The target is the DipZ thioredoxin-like C-terminal domain-containing protein from Actinomycetota.

Target sequence: MPLNGFALDGVWRVADESATARGGSALEAHFQARRVFLVLSSKGNRRRAVRVLLDGRPVSAAEAGADVRDGRLEVAAQRLYRLVSLPEVEDRTLRLELPPDVTGYAFTFG

Starting minibinder: MYLFPYDFKGYGIMLFSPKILKVDENGNVKYKKPLSKEEFIELAKKMFKKITKNMSKEDKEELKEHFRKFFKKL

Computed backbone of the complex, before any changes:
Amino acid sequence: MPLNGFALDGVWRVADESATARGGSALEAHFQARRVFLVLSSKGNRRRAVRVLLDGRPVSAAEAGADVRDGRLEVAAQRLYRLVSLPEVEDRTLRLELPPDVTGYAFTFG
Amino acid sequence: MYLFPYDFKGYGIMLFSPKILKVDENGNVKYKKPLSKEEFIELAKKMFKKITKNMSKEDKEELKEHFRKFFKKL
Repeated sequence: MPLNGFALDGVWRVADESATARGGSALEAHFQARRVFLVLSSKGNRRRAVRVLLDGRPVSAAEAGADVRDGRLEVAAQRLYRLVSLPEVEDRTLRLELPPDVTGYAFTFG
Repeated sequence: MYLFPYDFKGYGIMLFSPKILKVDENGNVKYKKPLSKEEFIELAKKMFKKITKNMSKEDKEELKEHFRKFFKKL
């Protein structure tokens, strides 16, 4: 996967401003930044857990953004979620594994 | 299988928009066509409005600051 690329794996429904996980869903992004954020929502504002991996392994406490604990992100309200926080800019590959009915809208980096 | 909305060194925004993406026959997301800086900013402003429609004031302002910071670096 090239730098600044991403891919949707598994079943997704793509809309004009978003993509919604529908089954066996994952999202990968190749980034060069120190912090990674993603606008996510969960249908009905129900808490749904997303697994967060960096270079094929669950993010460690040292790598995790403020919203990630034990390699997992609890998504409910639609907002900017803090996924990754590194001491300096690095070239890494993010993988999210999402249950159905979680929707992604936009990444921000930096 | 690749998406490349805008190439940044350390900062960036990726928008989940079919205006800059296409999905191939295998389900891979690909970059559709390059946008000018101005076109990308206009798309981002439009999507910000739609994305934040149901956010609290606090959450909306947080996202707005990320967009401002990014556009300041352009």

The structures and binding effects described here all come from computation, and none has been measured.

Round 1 applies G10D and P18A, and contact with the target should strengthen greatly. Both sit in binder loops. Asp10 keeps the backbone hydrogen bond that glycine makes with target Gln32 and adds one to Gly110. Pro18 rests against target Ala15 and Asp16, whereas Ala18 forms backbone hydrogen bonds with them, plausibly because alanine has the amide hydrogen that proline lacks. Binder Tyr2 also gains a backbone bond to target Phe6. Neither substitution can be credited alone, and both enter the working design.

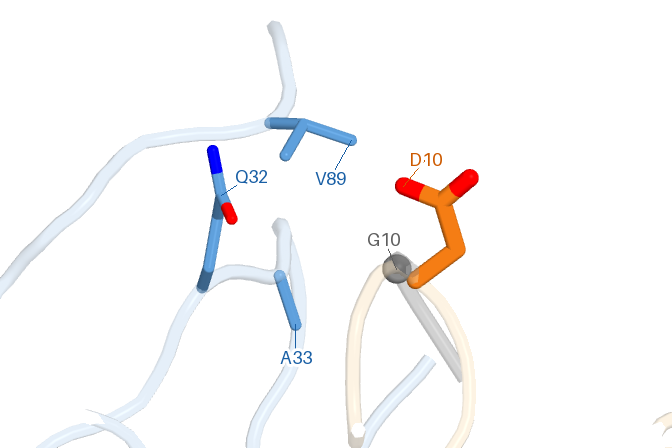
G10D near target Gln32, Ala33 and Val89, with the old side chain in gray, the new one in orange and target residues in blue. Only one of the repeated predictions is pictured each time, with dashes for its possible hydrogen bonds; some don't hold up in repeat predictions, and the text doesn't count them.

Round 2 tries L15R, which loses heavily to the working design on predicted affinity. Leu15, in the binder's first strand, only grazes target Tyr105 and Ala106. Arginine forms a salt bridge with target Glu17, but the binder's N-terminus loses its contacts, including the bond from Tyr2 to target Phe6. The new charge pair may come at the cost of a poorer fit elsewhere, and Leu15 stays.

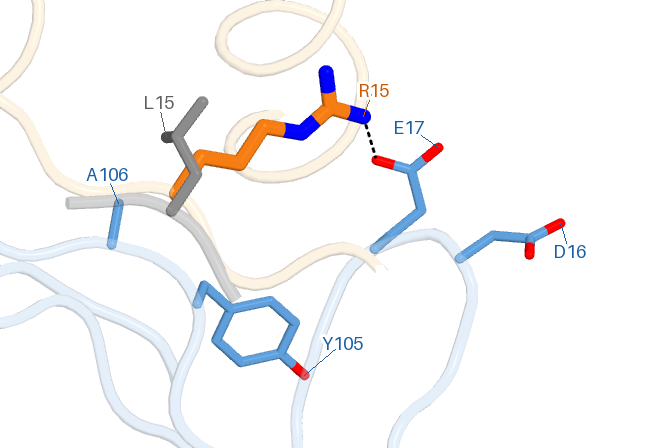
L15R with target Asp16, Glu17, Tyr105 and Ala106.

In round 3, the Y11F and F16H variant is dropped, as it is predicted to bind far worse. Binder loop position 11 touches target Gly110 with either ring. Phe16, in the first strand, lies in a largely hydrophobic pocket that includes target Leu27, Leu38, Tyr105 and Phe107. The smaller, more polar histidine still bonds to the Tyr105 backbone but no longer reaches Leu27, Leu38 or Phe107. That retreat is the likelier cause, although the substitutions are not separated.

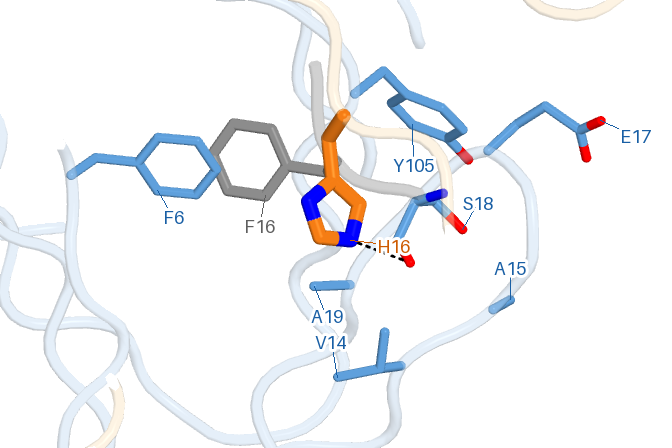
F16H with target Phe6, Ser18, Ala19 and Tyr105.

Round 4 pairs Y2H with F16Y, and engagement with the target likely fades sharply. Binder His2 has no steady contact, so the backbone bond to target Phe6 disappears. Tyr16 touches target Phe6, Leu8, Ser18 and Ala19 but gives up the backbone bonds that Phe16 makes with Ser18 and Tyr105. Its hydroxyl may be hard to accommodate in the pocket, though either substitution could be responsible. Neither is kept.

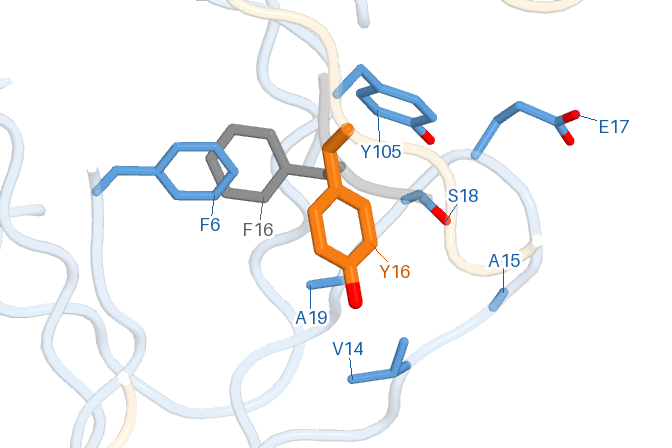
F16Y with target Phe6, Ser18, Ala19 and Tyr105.

When D59I is applied in round 5, binding is expected to weaken. Asp59, on the binder's second helix, forms salt bridges with target Arg79 and Arg82 and a hydrogen bond to the Leu80 backbone. Isoleucine lies against Arg79 and Leu80 but can make none of those polar interactions. Nonpolar contact seems a poor replacement for a carboxylate between arginines, and the aspartate remains.

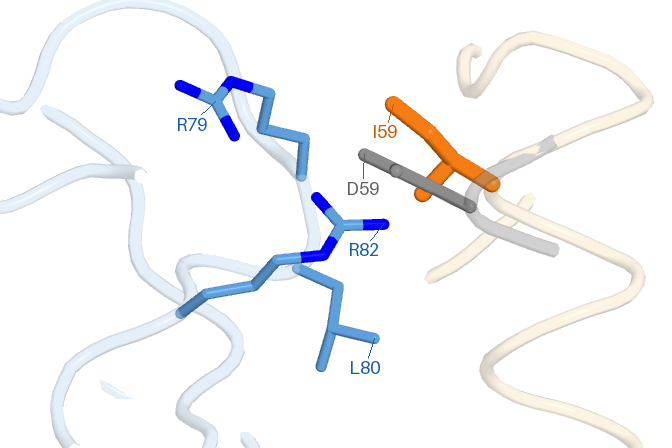
D59I with target Arg79, Leu80 and Arg82.

Round 6 combines G12F with F16Y and falls far behind the working design on modelled affinity. Gly12, in the binder's first strand, makes a backbone hydrogen bond with target Phe109. Phe12 loses that bond and merely brushes target Phe107 and Thr108, while Tyr16 is left touching only Ser18. The whole binder shifts on the target, which suggests that the strand cannot seat itself with this added bulk. The pair is discarded without showing which matters more.

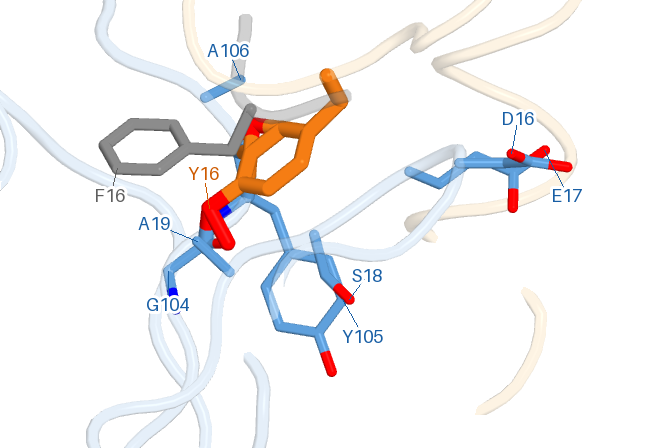
F16Y with target Ser18, Ala19, Gly104, Tyr105 and Ala106.

The M55F variant of round 7 is a keeper, predicted to bind the target better. Met55, in the loop between the binder's helices, contacts target Val39 and Arg79. Phenylalanine keeps these and extends to Gln78 and Leu80, although binder Leu63 loses touch with Val39. A broad, rigid ring probably covers this patch of aliphatic side chains more fully than flexible methionine does. Phe55 joins the working design.

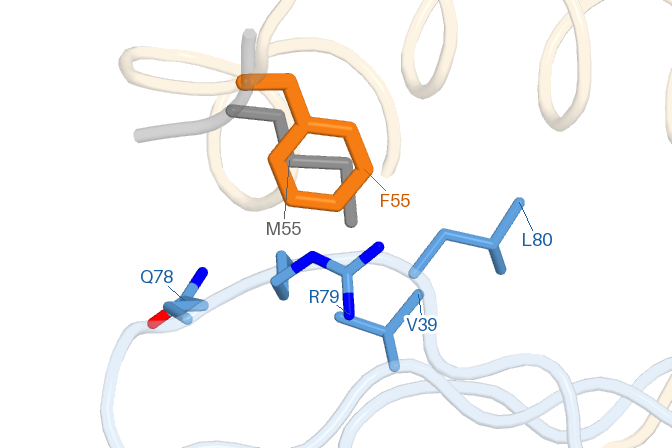
M55F with target Val39, Gln78, Arg79 and Leu80.

With D59W in round 8, engagement with the target likely falls off steeply. Tryptophan on the binder's second helix touches target Arg79, Leu80 and Arg82, but the aspartate's salt bridges and its hydrogen bond to Leu80 are gone. Farther away, binder Ala18 loses its backbone bond to target Asp16. An aromatic ring can stack against arginine, yet here that appears not to make up for the missing charge. Asp59 is retained.

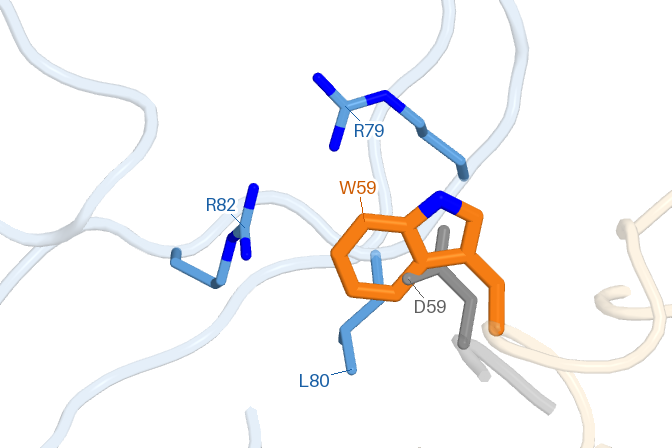
D59W with target Arg79, Leu80 and Arg82.

Round 9 introduces E58Y, and binding should persist essentially unchanged. Glu58, on the binder's second helix, makes only glancing contact with target Arg82, and tyrosine settles against it more closely. The closer contact brings no evident benefit, suggesting that this position contributes much less than its neighbor Asp59. The working design keeps Glu58.

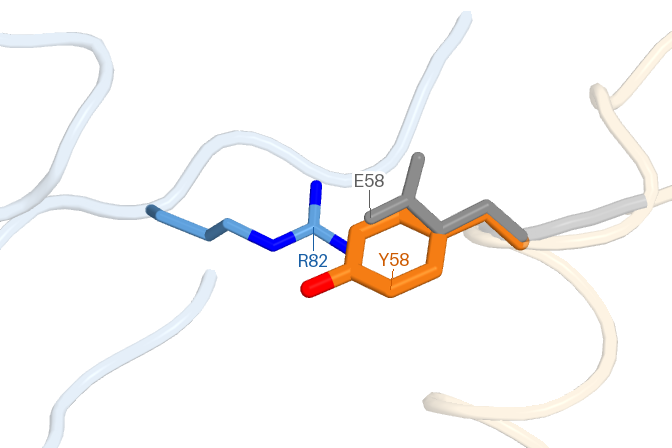
E58Y with target Arg82.

Against the working design, the F55Q variant of round 10 loses on predicted affinity. Binder Gln55 still touches target Arg79 and hydrogen-bonds to the Leu80 backbone, but gives up the ring's packing with Val39, Gln78 and Leu80. Binder Asp59 meanwhile loses its own bond to that backbone. Together with M55F, this points to nonpolar coverage as the useful property at position 55, so phenylalanine stays.

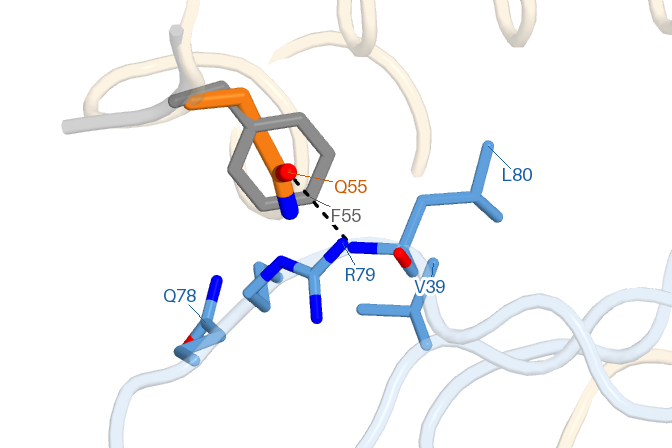
F55Q with target Val39, Gln78, Arg79 and Leu80.

Round 11 tests I13W with D59W, a variant set aside because it is expected to bind far worse. In the binder's first strand, Ile13 contacts target Thr108, and tryptophan adds Ala106. Trp59 again forfeits the salt bridges with target Arg79 and Arg82. D59W alone already brings a large predicted loss, so the result says little about Trp13 except that it does not rescue the design.

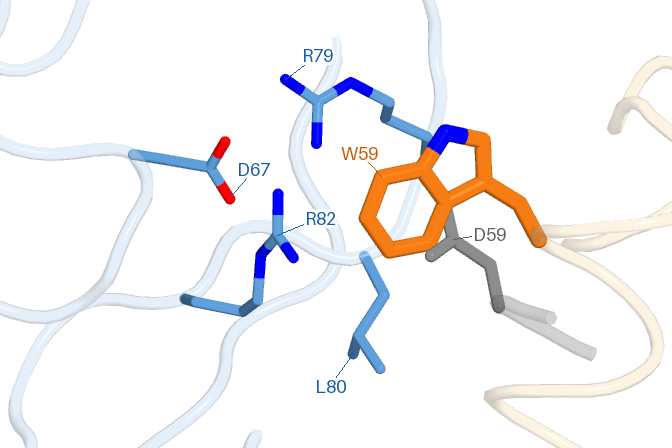
D59W with target Asp67, Arg79, Leu80 and Arg82.

In round 12, the F16L variant's hold on the target likely loosens. Binder Leu16 preserves the backbone bonds to target Ser18 and Tyr105 and still touches Phe6, Leu27 and Gly104, but it falls short of Ala19, Ala106 and Phe107. Hydrophobicity alone therefore seems insufficient, with the larger, flat phenyl ring fitting the pocket better. Phe16 is kept.

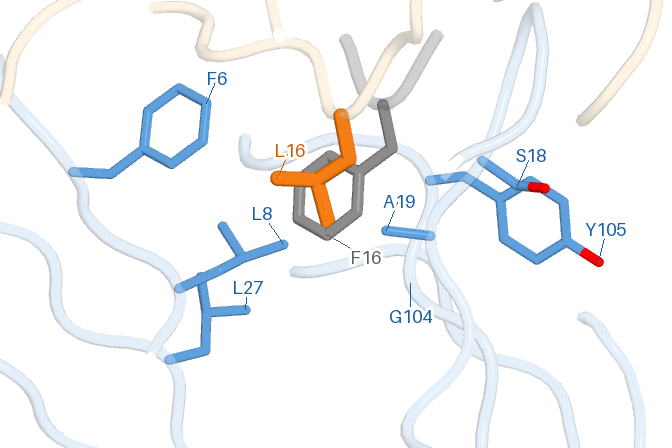
F16L with target Phe6, Ser18, Ala19, Leu27, Gly104 and Tyr105.

When M47I and D59N are applied in round 13, contact with the target should weaken greatly. Position 47, on the binder's first helix, touches target Glu17 as either methionine or isoleucine. Asn59 is close to aspartate in shape and keeps the hydrogen bond to the target's Leu80 backbone, but it cannot form salt bridges with Arg79 and Arg82. Lost charge is the natural suspect, though a contribution from Ile47 cannot be excluded. Neither is carried forward.

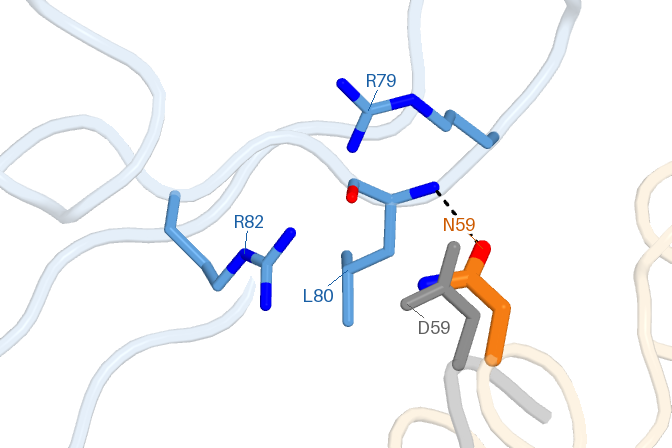
D59N with target Arg79, Leu80 and Arg82.

Round 14 brings G12A and F16W, which trail the working design on computed affinity. Binder Ala12 keeps the backbone bond to target Phe109. Trp16 retains the contacts of phenylalanine and reaches on to target Leu8, Trp12 and Leu38, while binder Met14 loses its packing against Phe107. These mostly richer contacts do not explain the decline. Crowding at either position is possible, and both substitutions are left out.

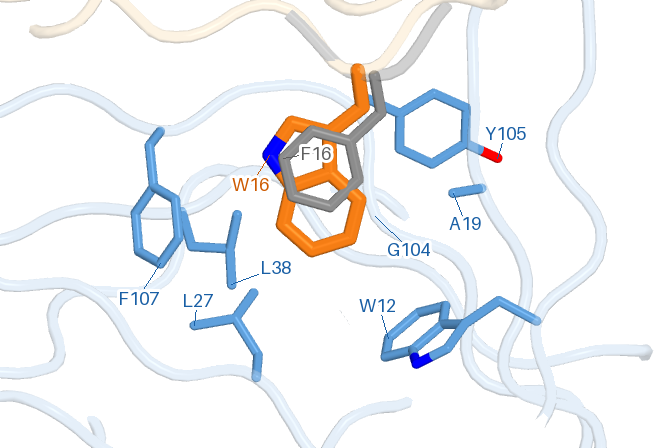
F16W with target Trp12, Leu27, Leu38, Tyr105 and Phe107.

The D59Q variant of round 15 is predicted to bind worse and is dropped. Binder Gln59 touches target Arg79 and Leu80 and keeps the hydrogen bond to the Leu80 backbone, but the salt bridges vanish, as does the one between binder Glu62 and target Arg35. Nonpolar, aromatic and neutral polar replacements have now all fared worse, which implies that the negative charge at position 59 is what counts.

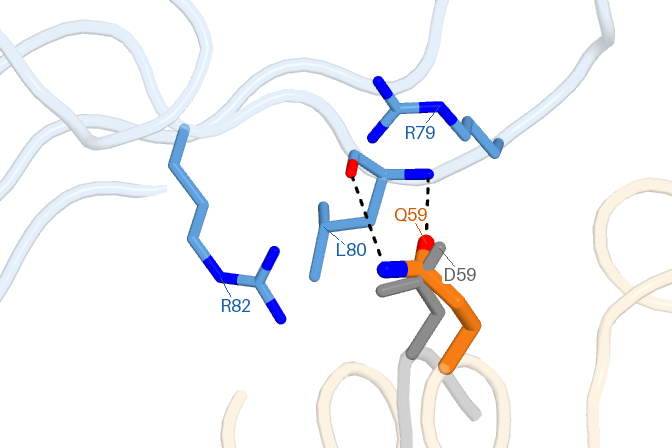
D59Q with target Arg79, Leu80 and Arg82.

Under Y2F and H66Q in round 16, engagement with the target likely remains steady. Binder Phe2 keeps the backbone bond to target Phe6 and adds packing against it. On the binder's second helix, Gln66 contacts target Phe37 and Thr108 as histidine does, trading a hydrogen bond to Thr108 for one to the Gly110 backbone. Both replacements appear to do much the same job as the originals, and the working design is unchanged.

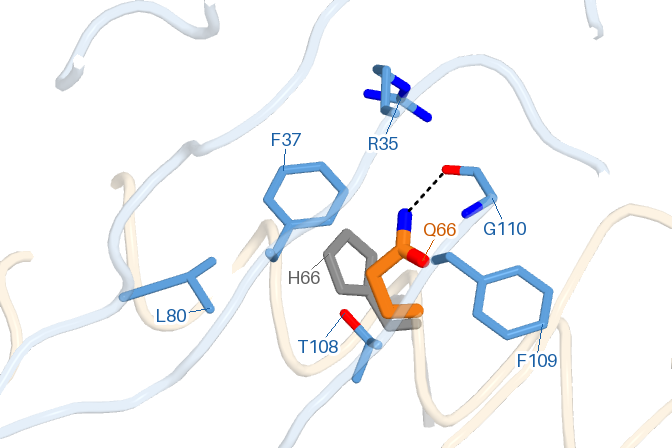
H66Q with target Phe37, Thr108 and Gly110.

Round 17 applies L3F and E62L, and binding is expected to weaken. Leu3, near the binder's N-terminus, only skims target Asn4 and Gly5, and phenylalanine finds no steady contact. On the second helix, Leu62 still touches target Phe37 and Leu80 but lacks the salt bridge that Glu62 makes with Arg35. Binder Asp59 also loses its bond to the Leu80 backbone. The missing acid is a plausible but unisolated cause, and neither substitution is adopted.

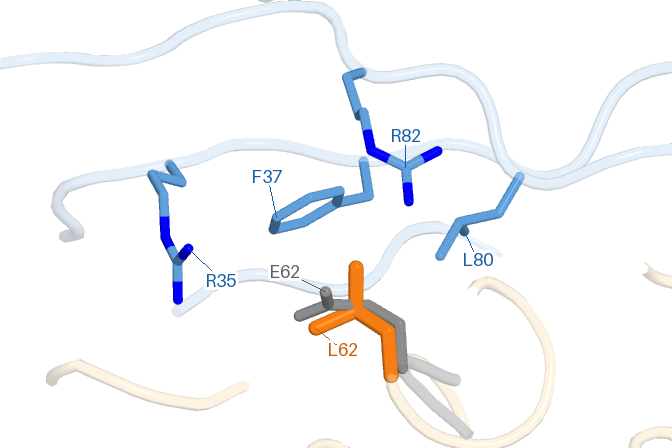
E62L with target Arg35, Phe37, Leu80 and Arg82.

In round 18, the L3V and E58D variant roughly ties with the working design on predicted affinity. Binder Val3 brushes the target's N-terminal stretch from Pro2 to Gly5, and Asp58 is as loosely associated with target Arg82 as glutamate is. These conservative changes at the rim of the interface seem to matter little, and they are not taken up.

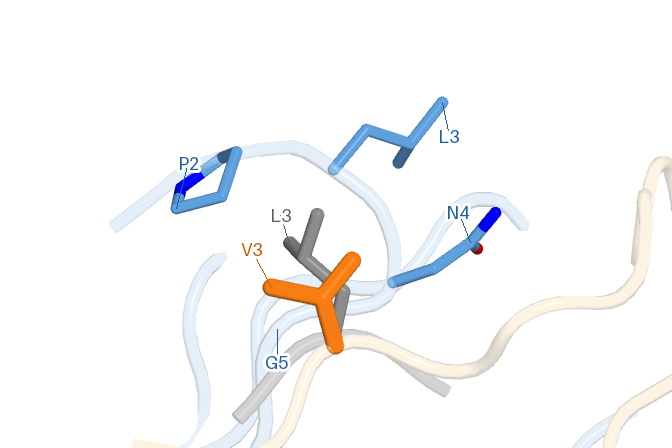
L3V with target Pro2, Leu3, Asn4 and Gly5.

The best design overall is the one from round 7, carrying G10D, P18A and M55F. It is predicted to bind far better than the starting design, with a confidently modelled interface.

Final sequence: MYLFPYDFKDYGIMLFSAKILKVDENGNVKYKKPLSKEEFIELAKKMFKKITKNFSKEDKEELKEHFRKFFKKL

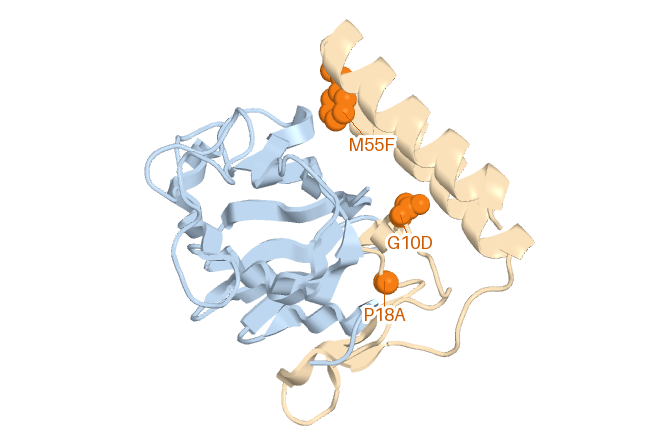
The final complex, with the target in pale blue, the binder in pale orange and side chains that differ from the start as orange spheres.

The predictions favor a binder whose first strand pairs with the target's backbone, through Gly12 to target Phe109, Met14 to Phe107, and Phe16 to Ser18 and Tyr105. Position 16 does best as phenylalanine, in the pocket lined by target Phe6, Leu27, Tyr105 and Phe107. Leucine is poorer there, as is every variant containing histidine, tyrosine or tryptophan, although those come with second substitutions. Asp10 and Ala18 are favored as a pair, with Ala18 extending the backbone bonding to target Ala15 and Asp16.

On the helical side, the predictions favor a broad hydrophobic ring at binder position 55 over target Val39 and Leu80, aspartate at 59 between target Arg79 and Arg82, and probably glutamate at 62 facing Arg35. Binder positions 58 and 66 look tolerant of the replacements tried. The changes to avoid are removing the charge at 59, placing glutamine at 55 or arginine at 15 and, less certainly, enlarging Gly12.